# Antibody Loops on a GspE N-Terminal Domain: A Substitution Workshop

The target is the N-terminal domain of a type II secretion system protein GspE from unclassified Candidatus Melainabacteria.

Target sequence: MTTKKYLLGEILISLGVLTEVQLNLALKKQEEMDAQGKEHKPIGQILLEHGFISPNDLIEAIKIQTKQKEPI

Starting design, an antibody Fv with a heavy chain (HC) and a light chain (LC), each numbered sequentially from its own first residue: VH: QVQLQQSGAELAKPGASVNLSCKASGYTFTNYKTHWVKQRPGQGLEWIGYIHAKFDHTSYNQQFKDKATLTADKSSSTAYMQLSRLTYEDSSVYYCARLMNPNDEDSTENHVWGTGTTVTVSS VL: DVLMTQIPLSLPVSLGDQASISCRSSQNLLDEVEKERLEWYLQKPGQSPKLLIYKVSNRASGVPDRFSGSGSGTDFTLKISRVEAEDLGVYYCFQNDPPSSTFGSGTKLEIK

Backbone model:
Amino acid sequence: MTTKKYLLGEILISLGVLTEVQLNLALKKQEEMDAQGKEHKPIGQILLEHGFISPNDLIEAIKIQTKQKEPI
Amino acid sequence: QVQLQQSGAELAKPGASVNLSCKASGYTFTNYKTHWVKQRPGQGLEWIGYIHAKFDHTSYNQQFKDKATLTADKSSSTAYMQLSRLTYEDSSVYYCARLMNPNDEDSTENHVWGTGTTVTVSS
Amino acid sequence: DVLMTQIPLSLPVSLGDQASISCRSSQNLLDEVEKERLEWYLQKPGQSPKLLIYKVSNRASGVPDRFSGSGSGTDFTLKISRVEAEDLGVYYCFQNDPPSSTFGSGTKLEIK
């Protein structure tokens, strides 16, 4: 039973596969791309492209995040 | 100090269930996975699965998904493993452990094992 | 599931010898960022396992420099440059990558 919804970056840090520094770098890159009018990329894709996490790390974190958002 | 204290030995009959506990102290239990490992007498180690108490998230070795159920109590910093439908092959020492995460820095706190709980299944 | 095979299963040595233990995975452990989550543990008789090496080649705190790990992809090696009595026991490699993790079959390091 969860009453708190965690963001993807928080989950990845809590799983021990991502650091706060790496997350902040990726968020800054995302902000820069948005400011330049480029297509918005989800933070998970930027993290993968920068090599900060593996595809398996992302899949695990998405499983956790998706379960918290399901109504049942 | 960082410790994992495991419950005492269990004697059970075939077909029964047992519940094992693993109490964490000296660290924030909800921030880390708790892993469970089986070792039959004179045999190697078998990874059973883990639970991450913050997320109530479990991952299982496929061989154990119908044998073991992992739960956690955040308020008592205790992980639990229930073994169901016991057979003689379930007689083993069961460890709980905090293992390193990929981005952990080296520290004696990042890899801690309990002393094990012996489960004996006998008619 | 990833299978981890260790060779040899038993390694008799004399004190002071060099020892070498191999671990082979059924799947390539190298990810896109070349981070291999391969660990080595030692279990002494009557004790819980203890971490020796993480990420292929990094010694855990307190582990003597006579232990070294190497390898990549599917093939990994643990070496002990000069075996001491406290090094005797069973050595396990361990693959620690989601969704599941796997121990190797174990290698018993024992006196000839």

Every structure and every change in binding described here is a computer model's prediction; none has been measured.

## Trial 1: HC H52F

HC H52 sits in CDR-H2, where its side chain hydrogen-bonds to the backbone of target S14. The substitution H52F replaces a polar ring with a purely hydrophobic one. Is that hydrogen bond worth more than a greasy surface here?

Result: The substitution is favored by the calculation, and H52F is carried forward. F52 gives up the hydrogen bond and rests against target S14 and L15 instead. Nearby, HC N103 now also packs on target G16, and LC V33 packs on F52 across the chain boundary. A likely reason is that a hydrophobic aromatic ring suits the neighborhood of L15 better than histidine does.

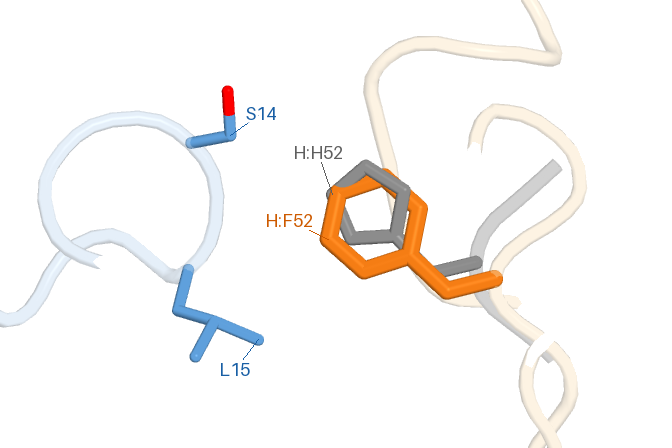
Close-up of HC H52F with target S14 and L15; the old side chain is gray, the new one orange and the target's residues blue. The close-ups each come from a single predicted structure, whose polar contacts are dashed; only those that persist from model to model count as bonds in the text.

## Trial 2: LC E32P

LC E32, in CDR-L1, makes only glancing contact with target L48 and G51. E32P removes a negative charge and puts in a rigid, uncharged residue. Does the interface notice?

Result: The calculation neither favors nor disfavors the change, so the best design so far keeps E32. P32 makes no lasting contact with the target. Since E32 contributes little to begin with, there is probably little to lose by replacing it.

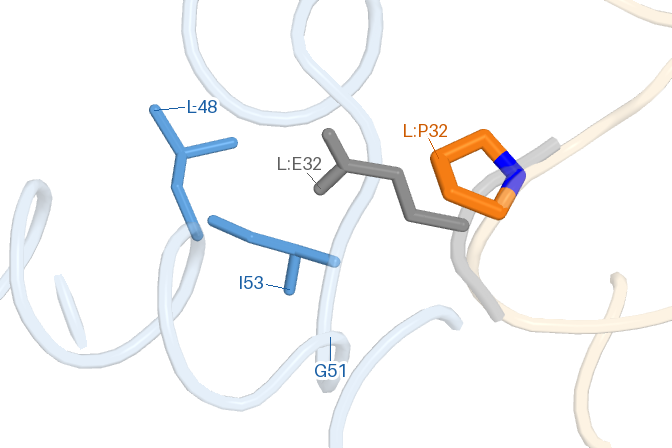
Close-up of LC E32P with target L48, G51 and I53.

## Trial 3: HC Y32H

HC Y32 lies in CDR-H1 and has no lasting contact with the target. Y32H exchanges a large aromatic side chain for a smaller, more polar one. Can a residue that does not touch the target still matter?

Result: Here the predicted binding is essentially unchanged, and Y32 stays. H32 does not reach the target either. The model does lose a hydrogen bond from the backbone of HC D56 to target K67, but that loss comes with no clear penalty.

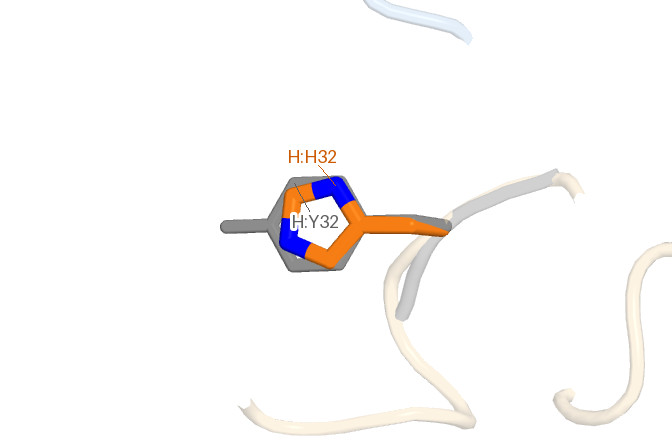
Close-up of HC Y32H, where no target residue is close enough to be drawn.

## Trial 4: LC R37N

LC R37, in CDR-L1, forms a salt bridge with target D57. R37N substitutes a shorter, neutral side chain that can still hydrogen-bond. Is polarity enough at this position, or is the positive charge needed?

Result: The substitution is strongly disfavored by the calculation, and R37 is kept. N37 makes no lasting contact with the target, and the salt bridge is gone. The likely reason is simple: asparagine has no charge with which to pair with D57, and it is also shorter than arginine.

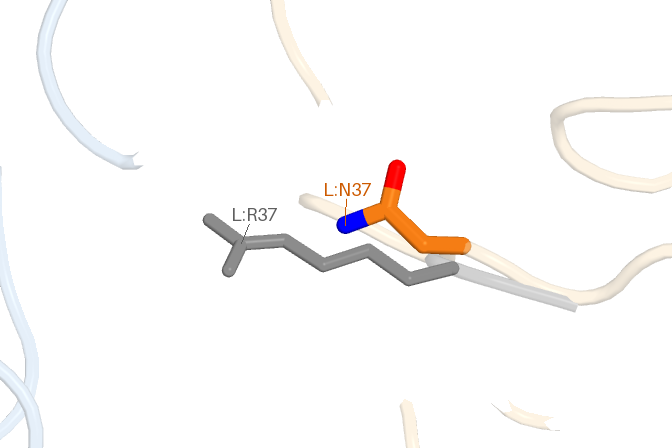
Close-up of LC R37N, with the old binder laid onto the new pose and no target residue close enough to be drawn.

## Trial 5: HC H111L

HC H111 is in CDR-H3 but has no lasting contact with the target. H111L makes this position hydrophobic. Is a residue away from the contact surface free to change?

Result: This one is disfavored by the calculation, and H111 remains in the best design so far. L111 does not touch the target either. The one recorded difference is inside the antibody, where LC V33 no longer packs on HC F52. The target contacts do not explain the result; a disturbed fit between the two chains is possible, but unproven.

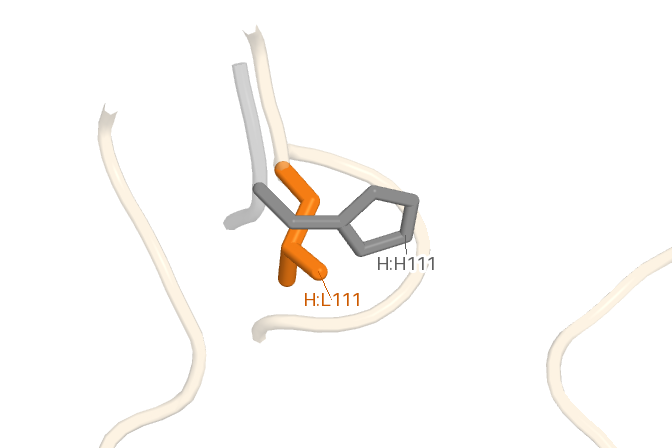
Close-up of HC H111L, where no target residue is close enough to be drawn.

## Trial 6: HC N31D

HC N31, in CDR-H1, only grazes target S14. N31D keeps the side chain about the same size and adds a negative charge. Does the charge help or hurt at this edge?

Result: It does neither, as far as the calculation can tell, and N31 stays. D31 grazes S14 just as N31 did. Elsewhere, LC D97 loses its hydrogen bond to target N56, again without a clear cost. The new charge has no strong partner among the recorded contacts, which fits the flat outcome.

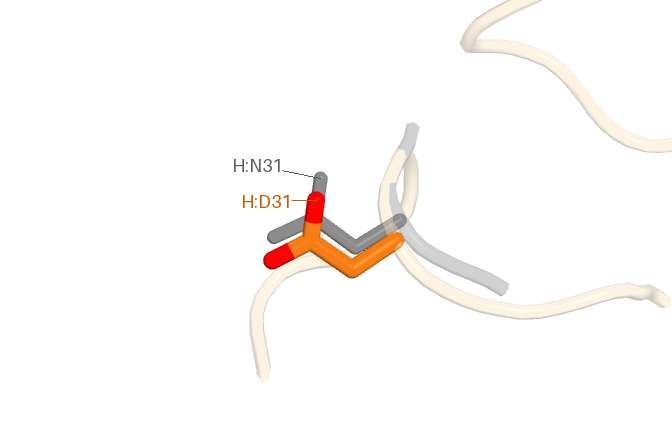
Close-up of HC N31D, where no target residue is close enough to be drawn.

## Trial 7: HC N101G

HC N101, in CDR-H3, packs on target G16. N101G strips away the side chain altogether. How much does that small contact contribute?

Result: The change is disfavored by the calculation, so N101 is retained. G101 has no lasting contact with the target. The surroundings rearrange: HC K33 forms a salt bridge with target E60 and HC P102 packs on G16, while HC H57 loses its hydrogen bond to E60. The new contacts evidently do not make up the difference, and the missing side chain at 101 is the likeliest cause.

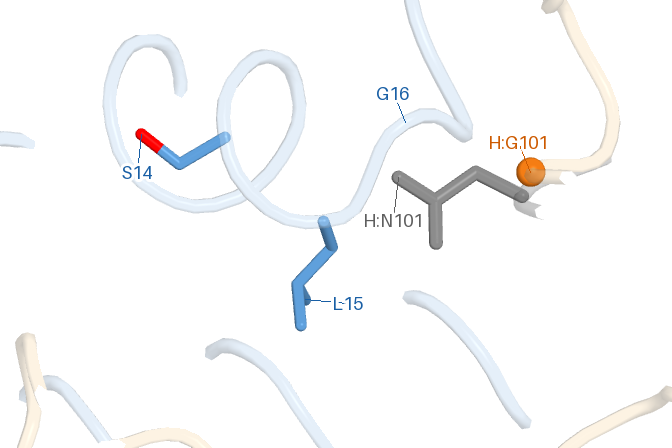
Close-up of HC N101G with target S14, L15 and G16.

## Trial 8: HC F55I

HC F55, in CDR-H2, packs on target Y6, I11, S14 and I64. F55I keeps the position hydrophobic but swaps a flat aromatic ring for a smaller, branched side chain. Is being hydrophobic sufficient?

Result: F55I is strongly disfavored by the calculation, and F55 stays. The model does not settle on a trustworthy placement for the variant, so its new contacts cannot be read. The inference is that this site needs the size or aromatic character of phenylalanine as well as its hydrophobicity.

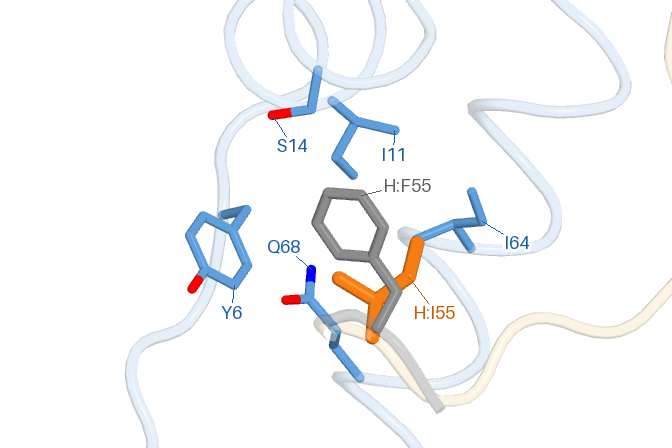
Close-up of HC F55I, with the variant laid onto the earlier design's pose and target Y6, I11, S14, I64 and Q68 drawn.

## Trial 9: HC F52G

HC F52, the CDR-H2 residue introduced in the first trial, packs on target S14 and L15. F52G removes its side chain. Can the surrounding loops cover for it?

Result: The calculation strongly disfavors the swap, and F52 is kept. G52 has no lasting contact, and the whole binder shifts on the target. HC K33 moves in on L15, packing on it and hydrogen-bonding to its backbone, and HC F55 now packs on target L7. In exchange, HC Y50 loses its hydrogen bond to E60, and HC K54 loses both its packing on Y6 and its hydrogen bond to S14. The ring at 52 probably helps hold the binding position in place.

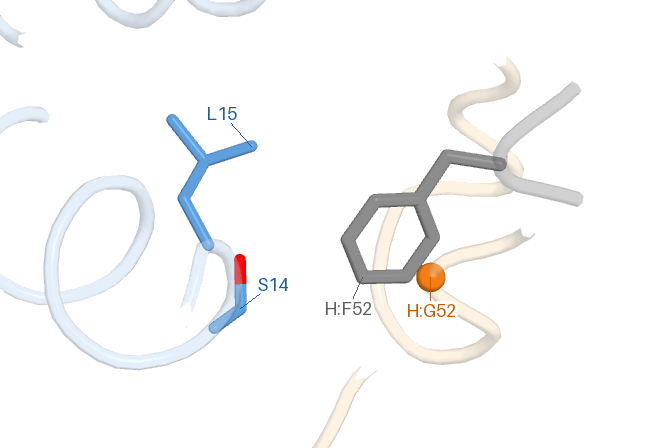
Close-up of HC F52G with target S14 and L15.

## Trial 10: HC N103W

HC N103, in CDR-H3, pairs backbone to backbone with target G16. Its side chain also hydrogen-bonds to the backbones of G16 and V17 and packs on both residues. N103W brings in a much larger aromatic side chain. Does a wider reach improve the fit?

Result: The substitution is disfavored by the calculation, and N103 remains. W103 keeps the backbone pairing with G16 and the hydrogen bond to the backbone of V17, and it spreads over target V17, L18, T19 and Q22. It loses the side-chain hydrogen bond to G16 and the packing there, while LC P99 gains contact with target N56. More surface is covered, yet the prediction is poorer; the bulk of tryptophan may simply suit this spot less well than compact, polar asparagine.

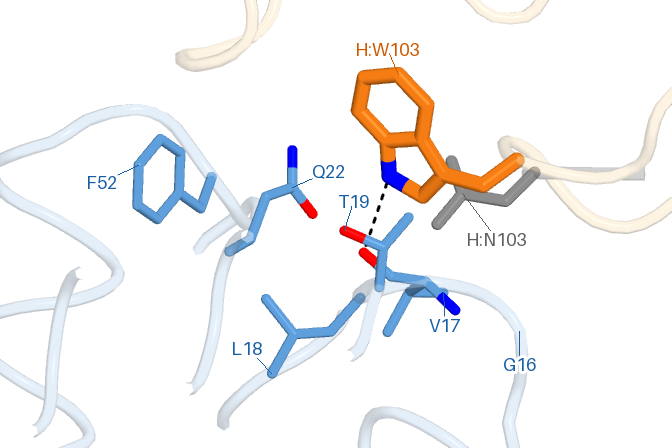
Close-up of HC N103W with target G16, V17, L18, T19 and Q22, and the binder's own HC F52.

## Trial 11: HC F55K

HC F55 still packs on target Y6, I11, S14 and I64. F55K replaces the ring with a long, flexible, positively charged chain. Can length stand in for aromatic surface?

Result: F55K is strongly disfavored by the calculation, and F55 stays in the best design so far. Once more the modelled placement is too uncertain for contacts to be read. A charged side chain is a poor match for a largely hydrophobic patch, which is the probable reason.

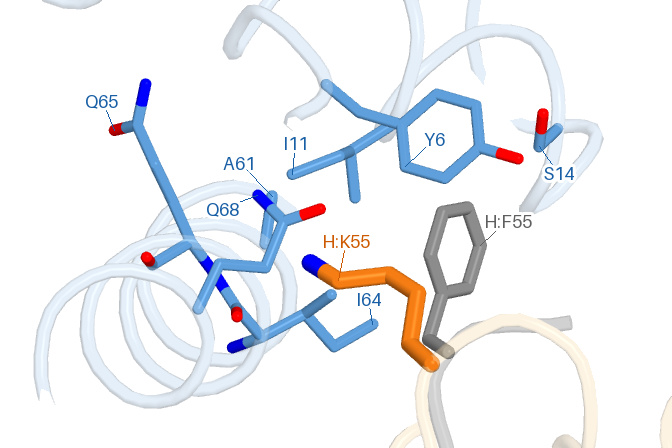
Close-up of HC F55K, with the variant laid onto the earlier design's pose and target Y6, I11, S14, A61, I64, Q65 and Q68 drawn.

## Trial 12: HC Y50F

HC Y50, in CDR-H2, hydrogen-bonds to target E60. Y50F keeps the ring and removes only the hydroxyl group. What is that hydroxyl worth?

Result: The substitution is favored by the calculation, and Y50F joins H52F in the best design so far. F50 barely meets E60, and the hydrogen bond is gone. Two salt bridges appear nearby: HC K33 with E60, and HC D56 with target K67. Charge pairing by K33 may make up for the lost hydrogen bond, though the model does not prove that this drives the gain.

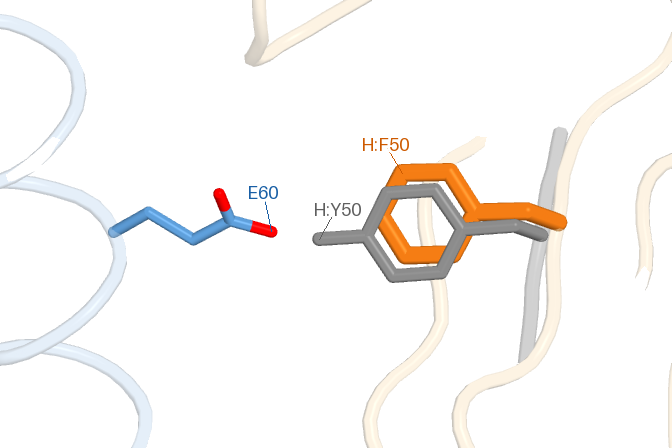
Close-up of HC Y50F with target E60.

## Trial 13: HC H57Y

HC H57, in CDR-H2, hydrogen-bonds to target E60 and packs on E60 and I64. H57Y offers a larger aromatic ring that still carries a polar group. Does it serve as well?

Result: By the calculation it does about equally well, so H57 stays. Y57 keeps the packing on E60 and I64 but not the hydrogen bond, and the HC D56 salt bridge with K67 disappears. The retained packing may be what keeps the prediction level.

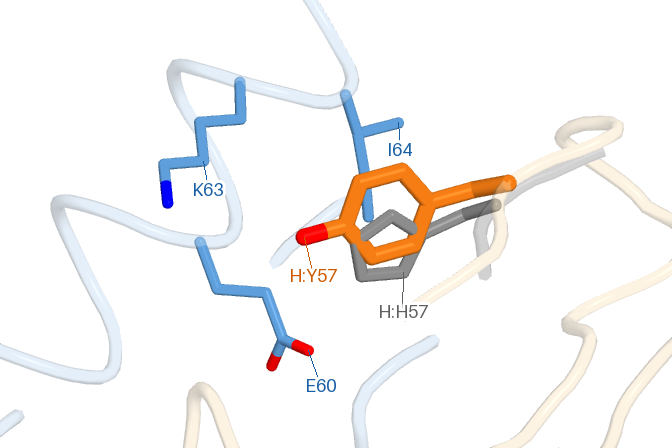
Close-up of HC H57Y with target E60, K63 and I64.

## Trial 14: LC D97E

LC D97, in CDR-L3, hydrogen-bonds to target N56 but sits near D57, which has the same negative charge. D97E keeps the charge and lengthens the side chain. Does the extra reach pay?

Result: No clear change is predicted, and D97 is kept. E97 hydrogen-bonds to both S54 and N56 of the target and packs on N56. It also remains close to D57, so the unresolved like-charge clash may offset the added contacts.

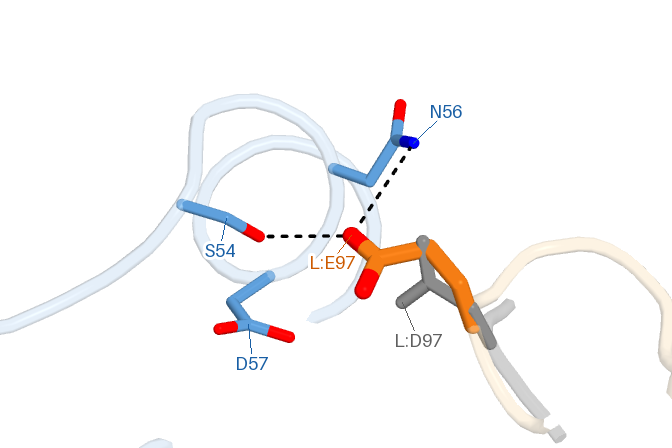
Close-up of LC D97E with target S54, N56 and D57.

## Trial 15: HC N101G

HC N101 again packs on target G16, now in a design that also carries Y50F. The same substitution, N101G, removes that side chain. Does the changed background alter the answer?

Result: N101G is disfavored by the calculation here too, and N101 stays. G101 has no lasting contact with the target, and the HC D56 salt bridge with K67 is lost. Loss of the side chain's packing is a reasonable explanation in both backgrounds.

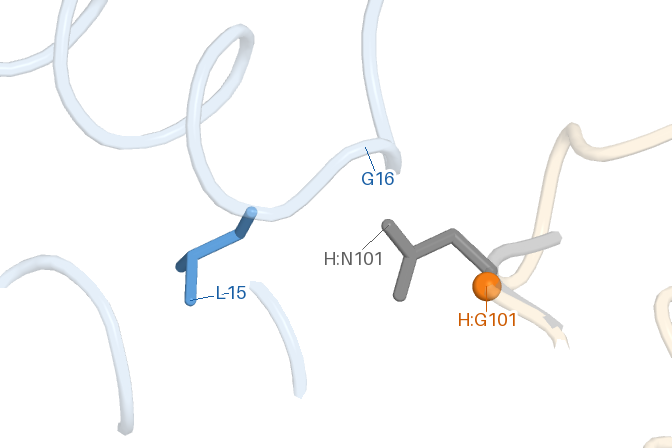
Close-up of HC N101G with target L15 and G16.

## Trial 16: HC F52Y

HC F52 packs on target S14 and L15. F52Y keeps the aromatic ring and adds a hydroxyl group. Could one residue provide both packing and a hydrogen bond?

Result: In the model it does both, yet the substitution is strongly disfavored by the calculation, and F52 stays. Y52 still packs on S14 and L15 and also hydrogen-bonds to the backbone of S14. The listed contacts do not explain so large a drop; the added polar group may be costly in this hydrophobic setting.

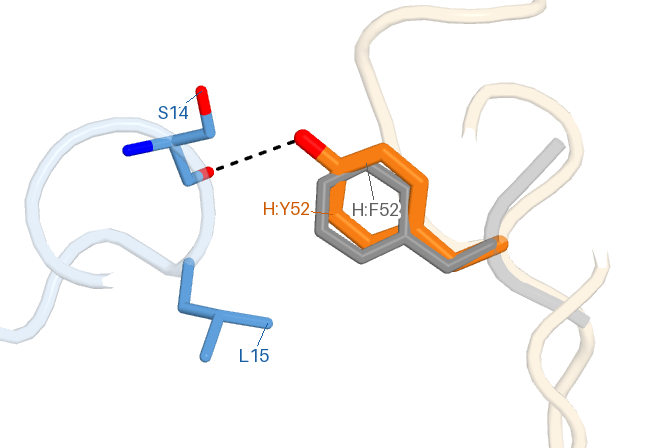
Close-up of HC F52Y with target S14 and L15.

## Trial 17: HC N101Q

HC N101 packs on target G16. N101Q keeps the same kind of polar group on a longer side chain. Is the exact length important?

Result: Apparently not: the calculation rates the two about equally, and N101 is retained. Q101 packs on G16 as well, and that preserved contact plausibly accounts for the level outcome.

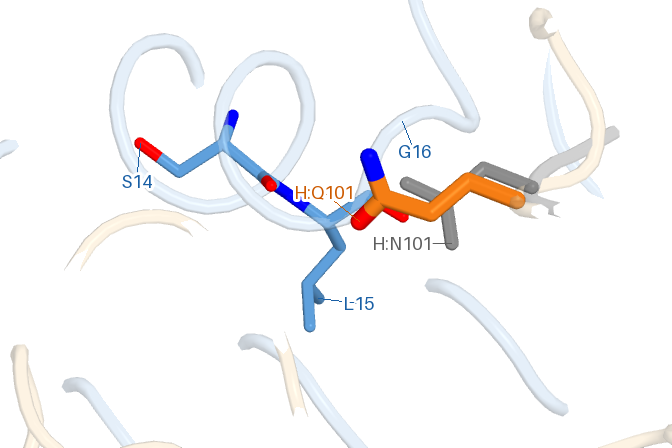
Close-up of HC N101Q with target S14, L15 and G16.

## Trial 18: LC P98L

LC P98, in CDR-L3, packs on target E60 and hydrogen-bonds to N56 through its backbone. P98L replaces a rigid ring with a flexible hydrophobic side chain. Which matters more, the backbone contact or the side chain?

Result: The substitution is favored by the calculation, and P98L is carried forward. L98 still packs on E60, but the hydrogen bond to N56 is gone. HC N103 gains packing on target T19, while the salt bridges of HC K33 with E60 and HC D56 with K67 are lost, as is the packing of LC V33 on HC F52. On balance these contacts do not explain the gain.

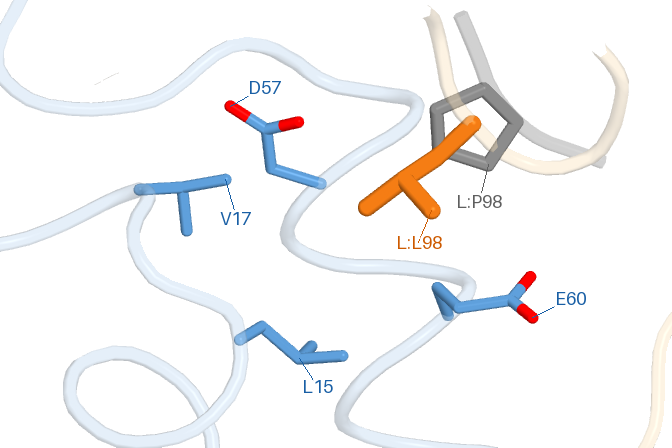
Close-up of LC P98L with target L15, V17, D57 and E60.

## The overall best design

The overall best design carries HC H52F, HC Y50F and LC P98L, and the calculation favors it strongly over the starting design.

Final design: VH: QVQLQQSGAELAKPGASVNLSCKASGYTFTNYKTHWVKQRPGQGLEWIGFIFAKFDHTSYNQQFKDKATLTADKSSSTAYMQLSRLTYEDSSVYYCARLMNPNDEDSTENHVWGTGTTVTVSS VL: DVLMTQIPLSLPVSLGDQASISCRSSQNLLDEVEKERLEWYLQKPGQSPKLLIYKVSNRASGVPDRFSGSGSGTDFTLKISRVEAEDLGVYYCFQNDLPSSTFGSGTKLEIK

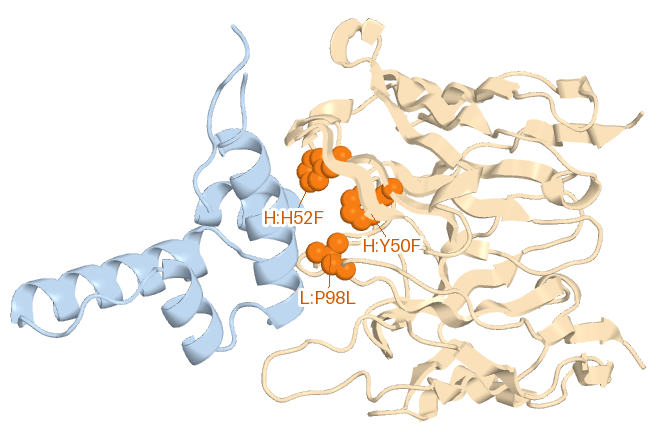
The whole final complex, with the target pale blue, the binder pale orange and the side chains that differ from the start shown as orange spheres.

## What this target wants from a binder

The predictions favor a hydrophobic aromatic anchor in CDR-H2. At HC 55, phenylalanine covers target Y6, I11, S14 and I64, and neither isoleucine nor lysine is an acceptable replacement. At HC 52, phenylalanine against S14 and L15 is preferred to histidine, glycine and tyrosine, so both the ring and the absence of a polar group seem to count.

At HC 50, phenylalanine is preferred to tyrosine even though it gives up a hydrogen bond to E60. The salt bridges that appear with it are absent from the final model, so they should not be treated as essential.

In CDR-H3, the predictions favor a modest polar side chain at HC 101, where asparagine and glutamine both pack on G16 and glycine falls short. At HC 103, asparagine combines backbone pairing with side-chain contacts to the target's loop, and tryptophan's greater coverage is no improvement.

On the light chain, LC 37 calls for a positive charge to pair with target D57; neutral asparagine is a poor substitute. Leucine is preferred to proline at LC 98, for reasons the contacts leave open. An acid at LC 97 is tolerated, but it stays near the like-charged D57 whether it is aspartate or glutamate; a neutral or positive residue there remains untested.

The things to avoid are removing side chains that pack on the target, putting charge into the hydrophobic patch around HC 55, and assuming that an extra hydrogen bond or a larger footprint must help. Distance from the target is no guarantee of freedom either: HC 32 accepts a change, while HC 111 does not accept leucine.